The target was small ribosomal subunit protein uS17 from Mycoplasmopsis pulmonis.

Target sequence: MERINTRKALVGSVVSSVNDKTIIVAVDIYKKHPIYSKRFKKTKRFAAHDEQNKAKIGDIVKIIETRPISKTKKFRLDKIIELAKEGN

Starting antibody Fv, numbered sequentially along each chain: VH: EVQLVQSGAEVKKPGSSVKVSCKASGGSILNHIISWVRQAPGQGLEWMGGIGPGFGTINYAQKFQGRVTITADESTSTAYMELSSLRSEDTAVYYCAREDYDHTTEYIWGQGTLVTVSS VL: NFMLTQPHSVSESPGKTVTISCTRSSGGSPDNYIYWYQQRPGSAPTTVIYRNTNRGSGVPDRFSGSIDSSSNSASLTISGLKTEDEADYYCQSEEPGSINLVFGGGTKLTVL

Folding the sequences together gives this model.
Amino acid sequence: MERINTRKALVGSVVSSVNDKTIIVAVDIYKKHPIYSKRFKKTKRFAAHDEQNKAKIGDIVKIIETRPISKTKKFRLDKIIELAKEGN
Amino acid sequence: EVQLVQSGAEVKKPGSSVKVSCKASGGSILNHIISWVRQAPGQGLEWMGGIGPGFGTINYAQKFQGRVTITADESTSTAYMELSSLRSEDTAVYYCAREDYDHTTEYIWGQGTLVTVSS
Amino acid sequence: NFMLTQPHSVSESPGKTVTISCTRSSGGSPDNYIYWYQQRPGSAPTTVIYRNTNRGSGVPDRFSGSIDSSSNSASLTISGLKTEDEADYYCQSEEPGSINLVFGGGTKLTVL
Repeated sequence: MERINTRKALVGSVVSSVNDKTIIVAVDIYKKHPIYSKRFKKTKRFAAHDEQNKAKIGDIVKIIETRPISKTKKFRLDKIIELAKEGN
Repeated sequence: EVQLVQSGAEVKKPGSSVKVSCKASGGSILNHIISWVRQAPGQGLEWMGGIGPGFGTINYAQKFQGRVTITADESTSTAYMELSSLRSEDTAVYYCAREDYDHTTEYIWGQGTLVTVSS
Repeated sequence: NFMLTQPHSVSESPGKTVTISCTRSSGGSPDNYIYWYQQRPGSAPTTVIYRNTNRGSGVPDRFSGSIDSSSNSASLTISGLKTEDEADYYCQSEEPGSINLVFGGGTKLTVL
């Protein structure tokens, strides 16, 4: 019997939803500096599929690996963890 | 192969506070949500609150609002839960839990910390 | 906010099949994953099912999870029941749009 394949999940904030059914999620990745024992932040952006256009800019979302939907879209919206705080 | 290792058992007097630690071996906690769950003797699991340090999110169950404080220290990869104004009904095993984002996406649980509140 | 309701106890004979239900008290979202945990006395909970249907690491094929959206419920099914399966079982979900976890009340499984 084949084992269930592992899949990566990422959490970040939605920074763009310009294209239909697509969100851009900014994920902060904290890495340890090889020389200075302190950690530093690197932000990466991931395109994720949002079939129902549920997520809005500022939402905290979880995205999960899926079959590639396009050359750059290899994640899908898994759930909204926290709604954006109301601006204005 | 992440493990959550919690601090040892504590005996406390009513009215005091307890602070339980949860250290994640094998990585940063800043990209994760850490939840705190307790279980009184013979009772079910009860969510107390959670923290996502790298996301700026913290929430507490209404029952514990005002008595619980959840914090995190990335330099030691450790989350903390502090419960104040302890009562005898706060006697319980306290667990931390989080998802394994890099592999299975299942929850990983700490071993639990028994806190006994008695005079 | 919602609640998860489980039967207080279920029992069945070795070799048989048992199903433990987990019903949401109000309309749920398809995006609300259900997790199932096993807990033996004196031990921390361990994952049996994560995200509706996926078995946890090292969990035998005889454990399966399912979702029934029409009845707003989830089920844990254990086939080929063994005496070692005797434990407490909890379902868990998350509140929509938050980090808040919701636990069912737990089900004691007795293997007669």

All structures and changes in binding described here were computed, not measured.

## Step 1: Two neighbors in CDR-L3

The first swaps were light-chain S98→Y + I99→M. S98 shared a backbone hydrogen bond with target I81, which I99 only grazed. Predicted affinity was lower, and the starting design remained the running best. The variant could not be placed reliably on the target. A bulky ring may have suited position 98 poorly, though the methionine could also have contributed.

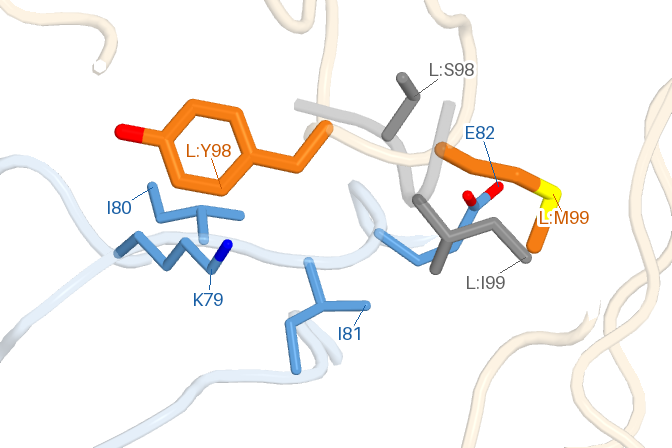
Light-chain S98→Y + I99→M beside target K79 to E82, with old side chains gray, new ones orange and target residues blue. The close-ups each come from a single predicted structure, whose polar contacts are dashed; the text follows the consensus of the predictions, so the two can differ.

## Step 2: CDR-H1 and both third loops

Heavy-chain S28→D + T105→L came with light-chain E94→R + I99→L. E94 lay against target K79 and formed a salt bridge with it. The others made glancing contacts: S28 with target Y30 and R39, T105 with target R7, A9 and I64, and I99 with target I81.

Predicted affinity fell sharply, and the swaps were dropped. No dependable complex emerged, but a plausible cause was the arginine, which put a positive charge where an acid had paired with lysine.

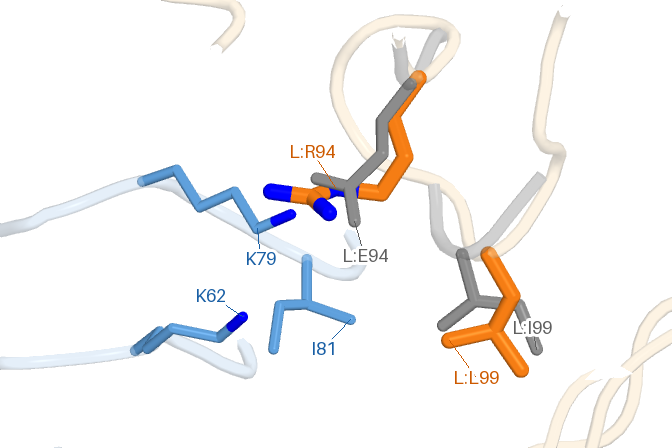
Light-chain E94→R + I99→L overlaid on the earlier pose, near target K62, K79 and I81.

## Step 3: Two serines and a tyrosine

This step combined heavy-chain S28→W with light-chain Y33→D + S98→T. Y33 rested on target D78 and hydrogen-bonded to it, S28 brushed target Y30 and R39, and S98 bonded to the backbone of target I81. The set was computed to be unfavorable and was not kept. Its binding geometry was uncertain, although an aspartate facing target D78 would probably have been repelled.

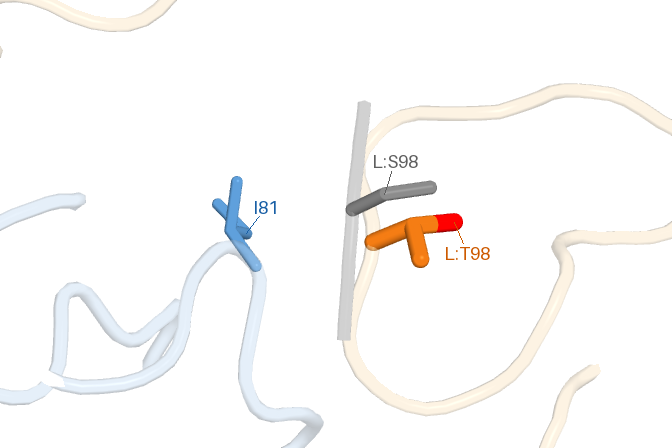
Light-chain S98→T next to target I81.

## Step 4: Heavy-chain positions 30 and 56

In heavy-chain L30→S + G56→D, the old leucine leaned on target Y30, while the glycine had no lasting partner. The modelled interface deteriorated, leaving the running best unchanged. Without a trustworthy structure, the cause stayed open. Glycine allows backbone shapes that other residues resist, so replacing it could have mattered even without a direct contact.

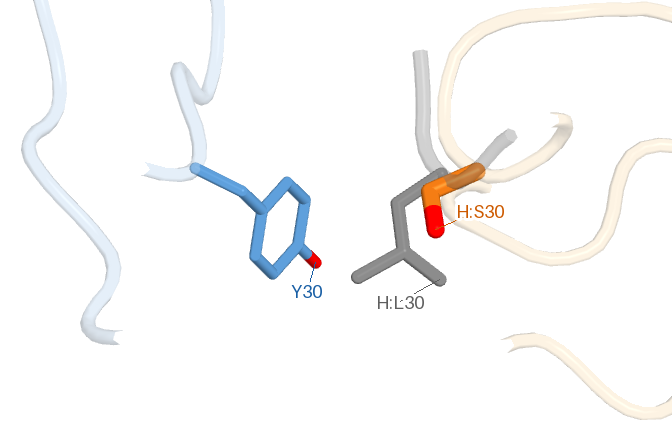
Heavy-chain L30→S beside target Y30.

## Step 5: An aspartate and a serine

Heavy-chain D102→W was paired with light-chain S98→V. D102 skimmed target R7 and K8, and S98 held its backbone bond to target I81. Predicted affinity fell, and neither swap was retained. The new contacts could not be established. Losing an acid near two basic residues may have hurt, as may fitting a branched valine into CDR-L3.

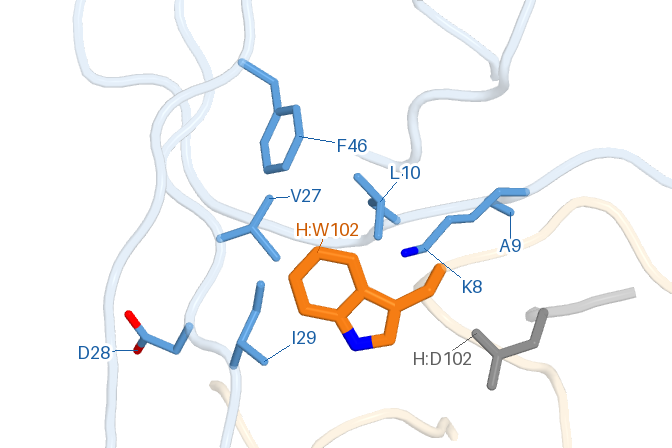
Heavy-chain D102→W overlaid on the earlier pose, among target residues including K8, A9, V27 and D28.

## Step 6: CDR-H3 and CDR-L2

Next came heavy-chain Y101→L + light-chain R51→Q. Y101 made a backbone hydrogen bond with target A9 and packed against target A9, V11 and K62. R51 formed a salt bridge with target D78 but sat near the positive charges of target R7 and K62.

Predicted affinity rose, and this variant became the running best. L101 preserved the tyrosine's contacts, and Q51 hydrogen-bonded to target D78. Target K79 gained a salt bridge from heavy-chain E99 and packing from light-chain Y33, while heavy-chain T105 settled against target K62. Leucine apparently sufficed for the nonpolar patch, and glutamine may have eased repulsion, but their effects could not be separated.

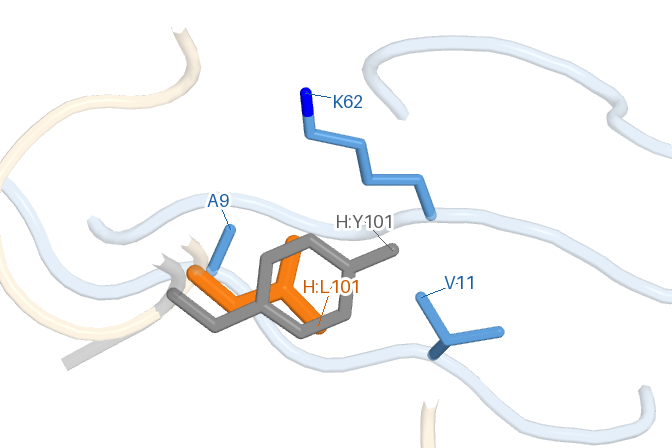
Heavy-chain Y101→L with target A9, V11 and K62.

## Step 7: Swaps across four loops

Heavy-chain I33→V + T57→M + H103→N were joined by light-chain D31→Y. I33 packed against target I81, T57 hydrogen-bonded to target E82, H103 lightly touched target T6 and R7, and D31 formed a salt bridge with target K54.

The combination was computed to be strongly unfavorable and was discarded. It gave no reliable structure. Removing two polar pairings while trimming a nonpolar contact offered a possible explanation.

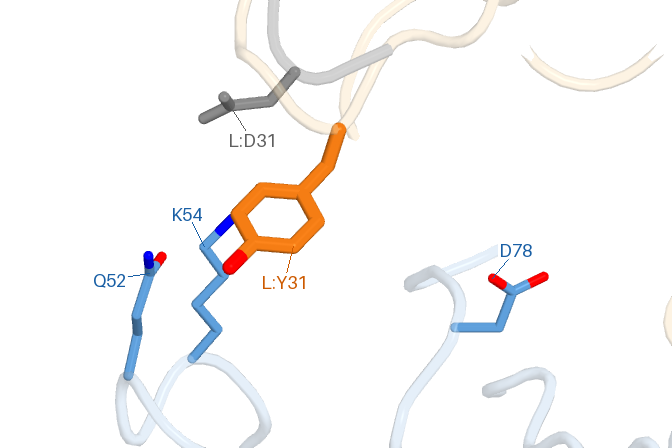
Light-chain D31→Y overlaid on the earlier pose, near target Q52, K54 and D78.

## Step 8: Two acids and a proline

The swaps were heavy-chain N31→D + I33→P + T104→E. N31 hydrogen-bonded to the backbone of target D28 and lay against target Y30. I33 contacted target I81, and T104 just reached target T6.

Predicted affinity was far lower, so the running best stood. The variant's placement was unresolved, but aspartate lacks asparagine's hydrogen-bond donor, and proline may have distorted CDR-H1.

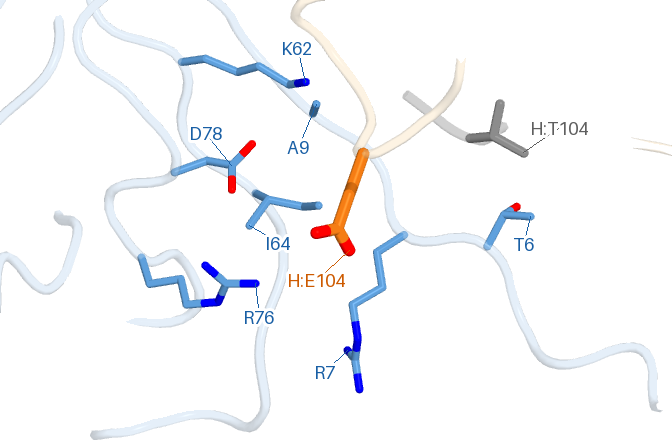
Heavy-chain T104→E overlaid on the earlier pose, with target residues including T6, R7, K62 and R76.

## Step 9: CDR-H3, CDR-L2 and CDR-L3

Heavy-chain T105→L accompanied light-chain Q51→R + G97→Y. T105 rested on target K62, Q51 hydrogen-bonded to target D78, and G97 shared a backbone bond with target L83.

The modelled interface improved, and all three swaps entered the running best. L105 packed against target I64. Y97 lay on target I80 and L83 and bonded to the I80 backbone, while R51 regained its salt bridge with target D78, again close to the like charge of target K62.

Light-chain E95 and S98 added backbone hydrogen bonds to target K79, and heavy-chain E74 paired with target R39. In exchange, target K79 lost its contacts with heavy-chain E99 and light-chain Y33, and heavy-chain L101 left target V11. The added nonpolar packing and backbone bonds probably outweighed those losses.

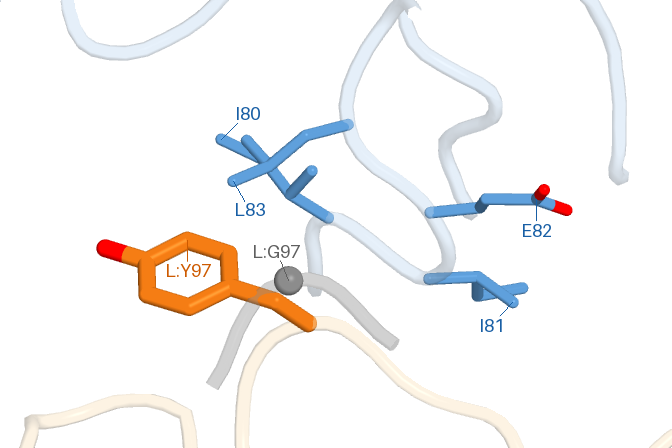
Light-chain G97→Y alongside target I80 to L83.

## Step 10: Moving light-chain charges

This step made heavy-chain S28→G and light-chain N54→D + E94→Q + S98→D. S28 grazed target Y30 and R39, as N54 did target I4. E94 packed and formed a salt bridge with target K79, and the S98 backbone bonded to target K79 and I81.

A steep fall in predicted affinity ruled the set out. No clear binding mode emerged. Neutralizing position 94 may have been costly, and the added acids evidently did not rescue the variant.

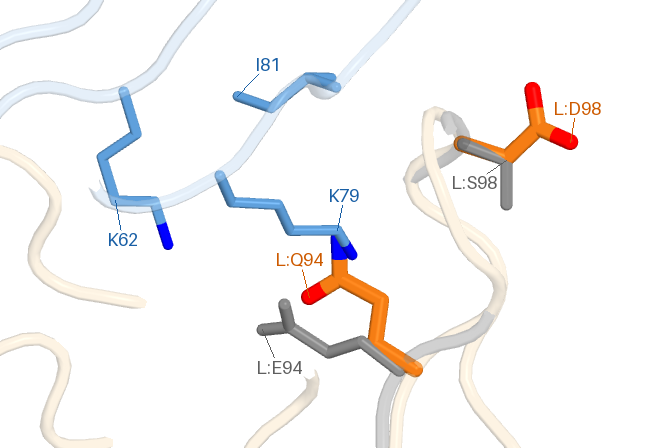
Light-chain E94→Q + S98→D overlaid on the earlier pose, near target K62, K79 and I81.

## Step 11: Smaller side chains

Heavy-chain I34→V + L101→T + Y107→M were tried with light-chain E94→D. I34 and Y107 had no steady partners. L101 packed against target A9 and K62 and bonded to the A9 backbone, while E94 paired with target K79.

Predicted affinity was lower, and the running best stayed. T101 kept its contacts with target A9 but lost target K62. D94 preserved the salt bridge, and light-chain Y33 gained a hydrogen bond to target R76. Reduced packing at position 101 was the likeliest visible cause, though the noncontacting swaps could have altered loop support.

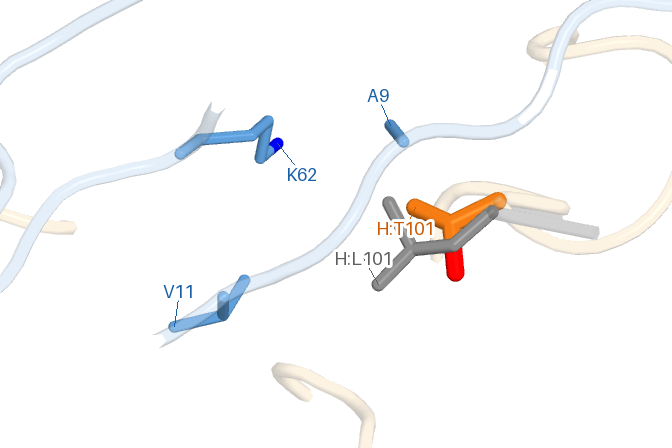
Heavy-chain L101→T facing target A9, V11 and K62.

## Step 12: Glycines, a histidine and a proline

Heavy-chain G27→E + G54→I + H103→Q came with light-chain P30→E. G27 faintly touched target R39, G54 target Y30, and H103 target T6 and R7, whereas P30 had no regular contact.

The modelled interface deteriorated badly, and nothing was carried forward. The variant had no dependable placement, and such faint original contacts did not explain the result. The glycines and proline may have been maintaining loop shape.

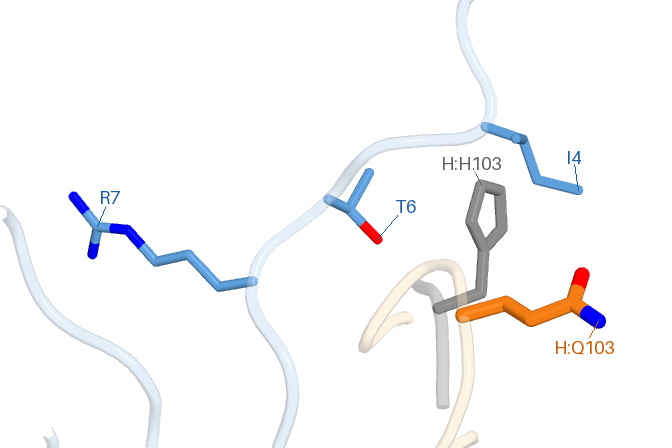
Heavy-chain H103→Q near target I4, T6 and R7.

## Step 13: Aromatics, a serine and a lysine

Here heavy-chain L30→Y + L101→S + H103→W joined light-chain D31→K. L30 leaned on target Y30, L101 contacted target A9 and K62, and H103 skimmed target T6 and R7. D31 had no steady partner in this running best.

Predicted affinity fell a long way, and the variant was set aside with its geometry uncertain. Serine probably offered too little nonpolar surface at position 101, and the larger rings may have caused crowding.

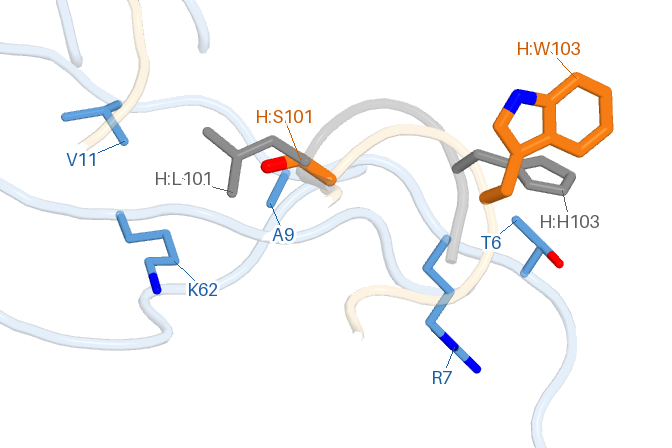
Heavy-chain L101→S + H103→W overlaid on the earlier pose, with target T6, R7, A9, V11 and K62.

## Step 14: The first loop of each chain

Heavy-chain S28→G + N31→G were combined with light-chain P30→N + D31→E. S28 brushed target Y30 and R39, and N31 brushed target D28, I29 and Y30. Neither light-chain residue consistently reached the target.

These swaps were computed to be highly unfavorable and were dropped. No reliable complex was available to explain why. Adding glycines and removing a proline may have loosened both loops, making them costlier to order on binding.

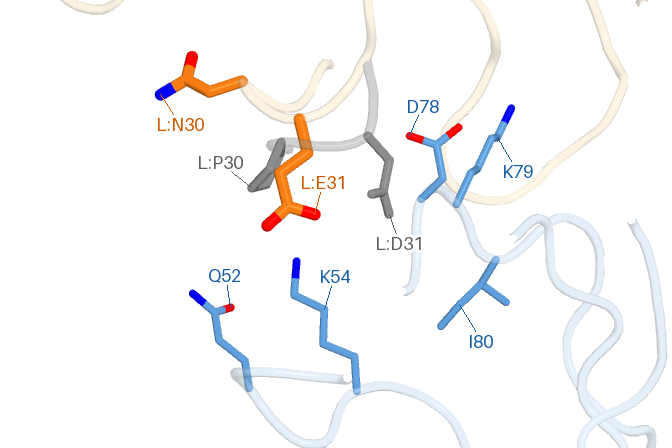
Light-chain P30→N + D31→E overlaid on the earlier pose, near target Q52, K54 and D78 to I80.

## Step 15: All three heavy-chain loops

The swaps were heavy-chain L30→S + H32→R + G52→L + T104→S. Of the old residues, only L30 had a steady contact, against target Y30.

Predicted affinity was much higher, making this the new running best. S30 still packed against target Y30, L52 lightly touched target I60 and I81, and R32 and S104 made no lasting contact. Heavy-chain F55 gained packing against target G12, as did heavy-chain T57 against target E82, while heavy-chain E74 lost its salt bridge with target R39.

These modest changes did not fully explain so large a gain, though leucine may have filled space and steadied CDR-H2. L30→S had also appeared in the unfavorable step 4, showing how little a combined result says about one swap.

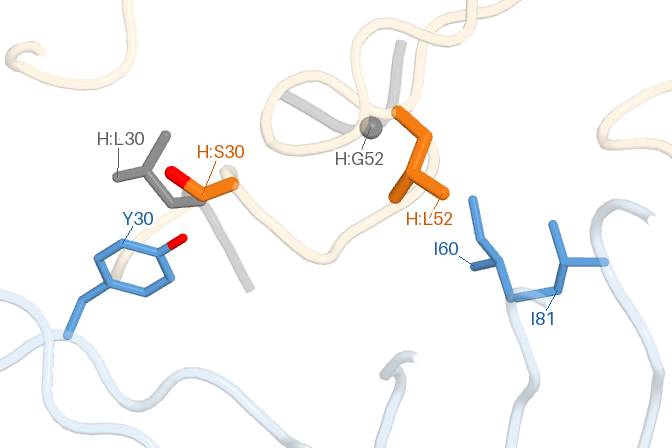
Heavy-chain L30→S + G52→L with target Y30, I60 and I81.

## Step 16: Redistributing aromatic rings

Heavy-chain S28→F + F55→I went with light-chain S98→Y. S28 now rested on target Y30, F55 covered target V11, G12 and I60, and the S98 backbone bonded to target K79 and I81.

The modelled interface deteriorated greatly, and the running best held. I55 reached only target I60, and Y98 kept the bond to target I81 but lost that to K79. F28 packed against target Y30 and K31, heavy-chain L52 reached target V11, and heavy-chain S30 and E74 engaged target R39. Those additions apparently could not offset the lost ring and backbone bond. A flat ring can lie closely over a strand at glycine, which branched isoleucine does less easily.

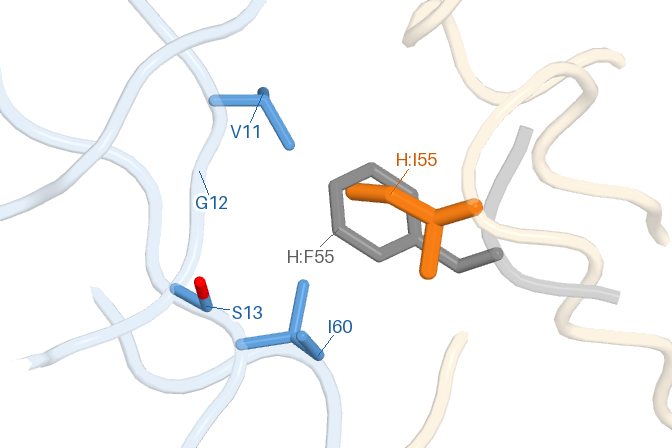
Heavy-chain F55→I beside target V11, G12, S13 and I60.

## Step 17: A lysine and two acid exchanges

Heavy-chain T57→K + D102→E accompanied light-chain E94→D. T57 packed against and hydrogen-bonded to target E82, D102 grazed target T6, R7 and K8, and E94 paired with target K79.

Predicted affinity was essentially unchanged, so the running best was retained. K57 packed against target I60 and E82 but lost the hydrogen bond and approached the like charge of target K85. E102 just touched target K8, and D94 packed against target K79 with the salt bridge intact. Light-chain R51 neared target R76, and heavy-chain L101 left target K62. Small gains and losses may have cancelled.

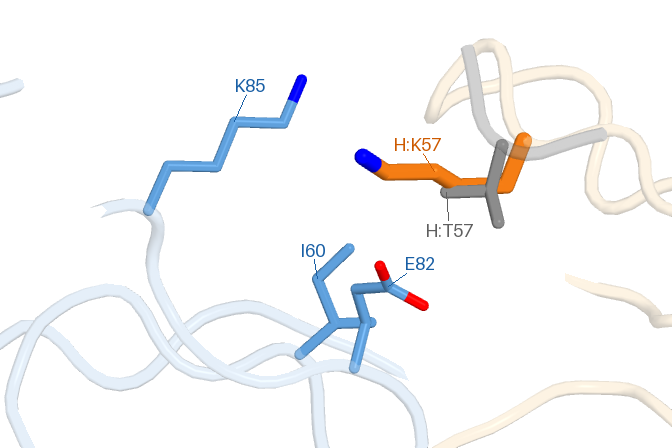
Heavy-chain T57→K among target I60, E82 and K85.

## Step 18: Heavy-chain positions 52 and 99

In heavy-chain L52→I + E99→M, the leucine had lightly touched target I60 and I81, and the glutamate had formed a salt bridge with target K62. Predicted affinity fell heavily, and neither swap was kept. The variant could not be positioned with confidence. Losing the charge pair was a likely cause, although isoleucine's different branching could also have mattered.

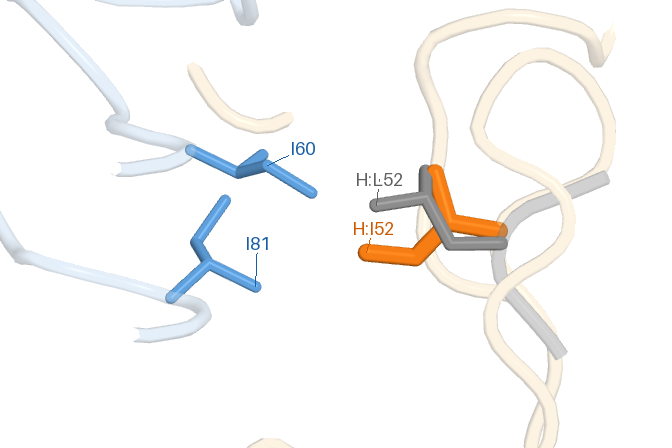
Heavy-chain L52→I overlaid on the earlier pose, beside target I60 and I81.

## The resulting design and its lessons

The overall best came from step 15, with predicted affinity far higher than at the start. It carried heavy-chain L30→S + H32→R + G52→L + Y101→L + T104→S + T105→L and light-chain G97→Y.

Final sequence: VH: EVQLVQSGAEVKKPGSSVKVSCKASGGSISNRIISWVRQAPGQGLEWMGGILPGFGTINYAQKFQGRVTITADESTSTAYMELSSLRSEDTAVYYCAREDLDHSLEYIWGQGTLVTVSS VL: NFMLTQPHSVSESPGKTVTISCTRSSGGSPDNYIYWYQQRPGSAPTTVIYRNTNRGSGVPDRFSGSIDSSSNSASLTISGLKTEDEADYYCQSEEPYSINLVFGGGTKLTVL

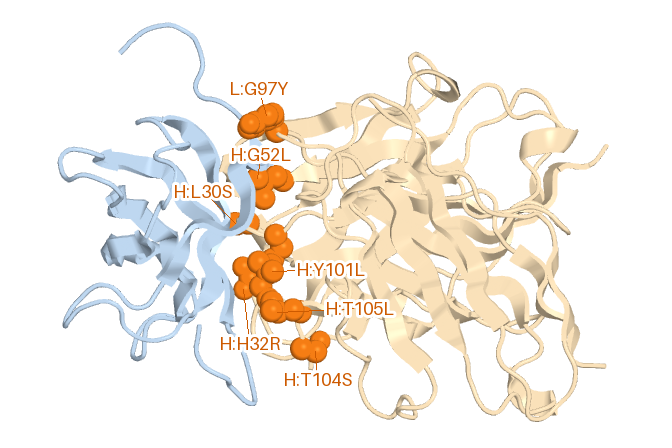
The whole final complex, with the target pale blue, the binder pale orange and side chains that differ from the start as orange spheres.

The predictions favored nonpolar packing on the target's strands, though every preference was inferred from grouped swaps. Heavy-chain F55 laid a ring over target V11, G12 and I60. Heavy-chain L101 covered target A9 and K62, heavy-chain L105 met target R7 and I64, and heavy-chain I33 met target I81, with heavy-chain L52 close by. Light-chain Y97 covered target I80 and L83. Backbone bonds from heavy-chain L101 and light-chain Y97 and S98 tied the loops to target A9, I80 and I81.

They also favored matched polar partners: acids at heavy-chain 99 and light-chain 94 for target K62 and K79, and hydrogen-bond donors at light-chain 33 and 51 for target D78. Either acid kept the salt bridge at light-chain 94, and both arginine and glutamine appeared in improved designs at light-chain 51. Small serines at heavy-chain 28 and 30 sufficed beside target Y30.

The computed outcomes argued against removing those acids, giving up the ring at heavy-chain 55, placing a small polar residue at heavy-chain 101, or replacing light-chain S98. Glycine and proline swaps usually accompanied lower predicted affinity, the exceptions being heavy-chain 52 and light-chain 97, where the new side chains reached nonpolar target surface.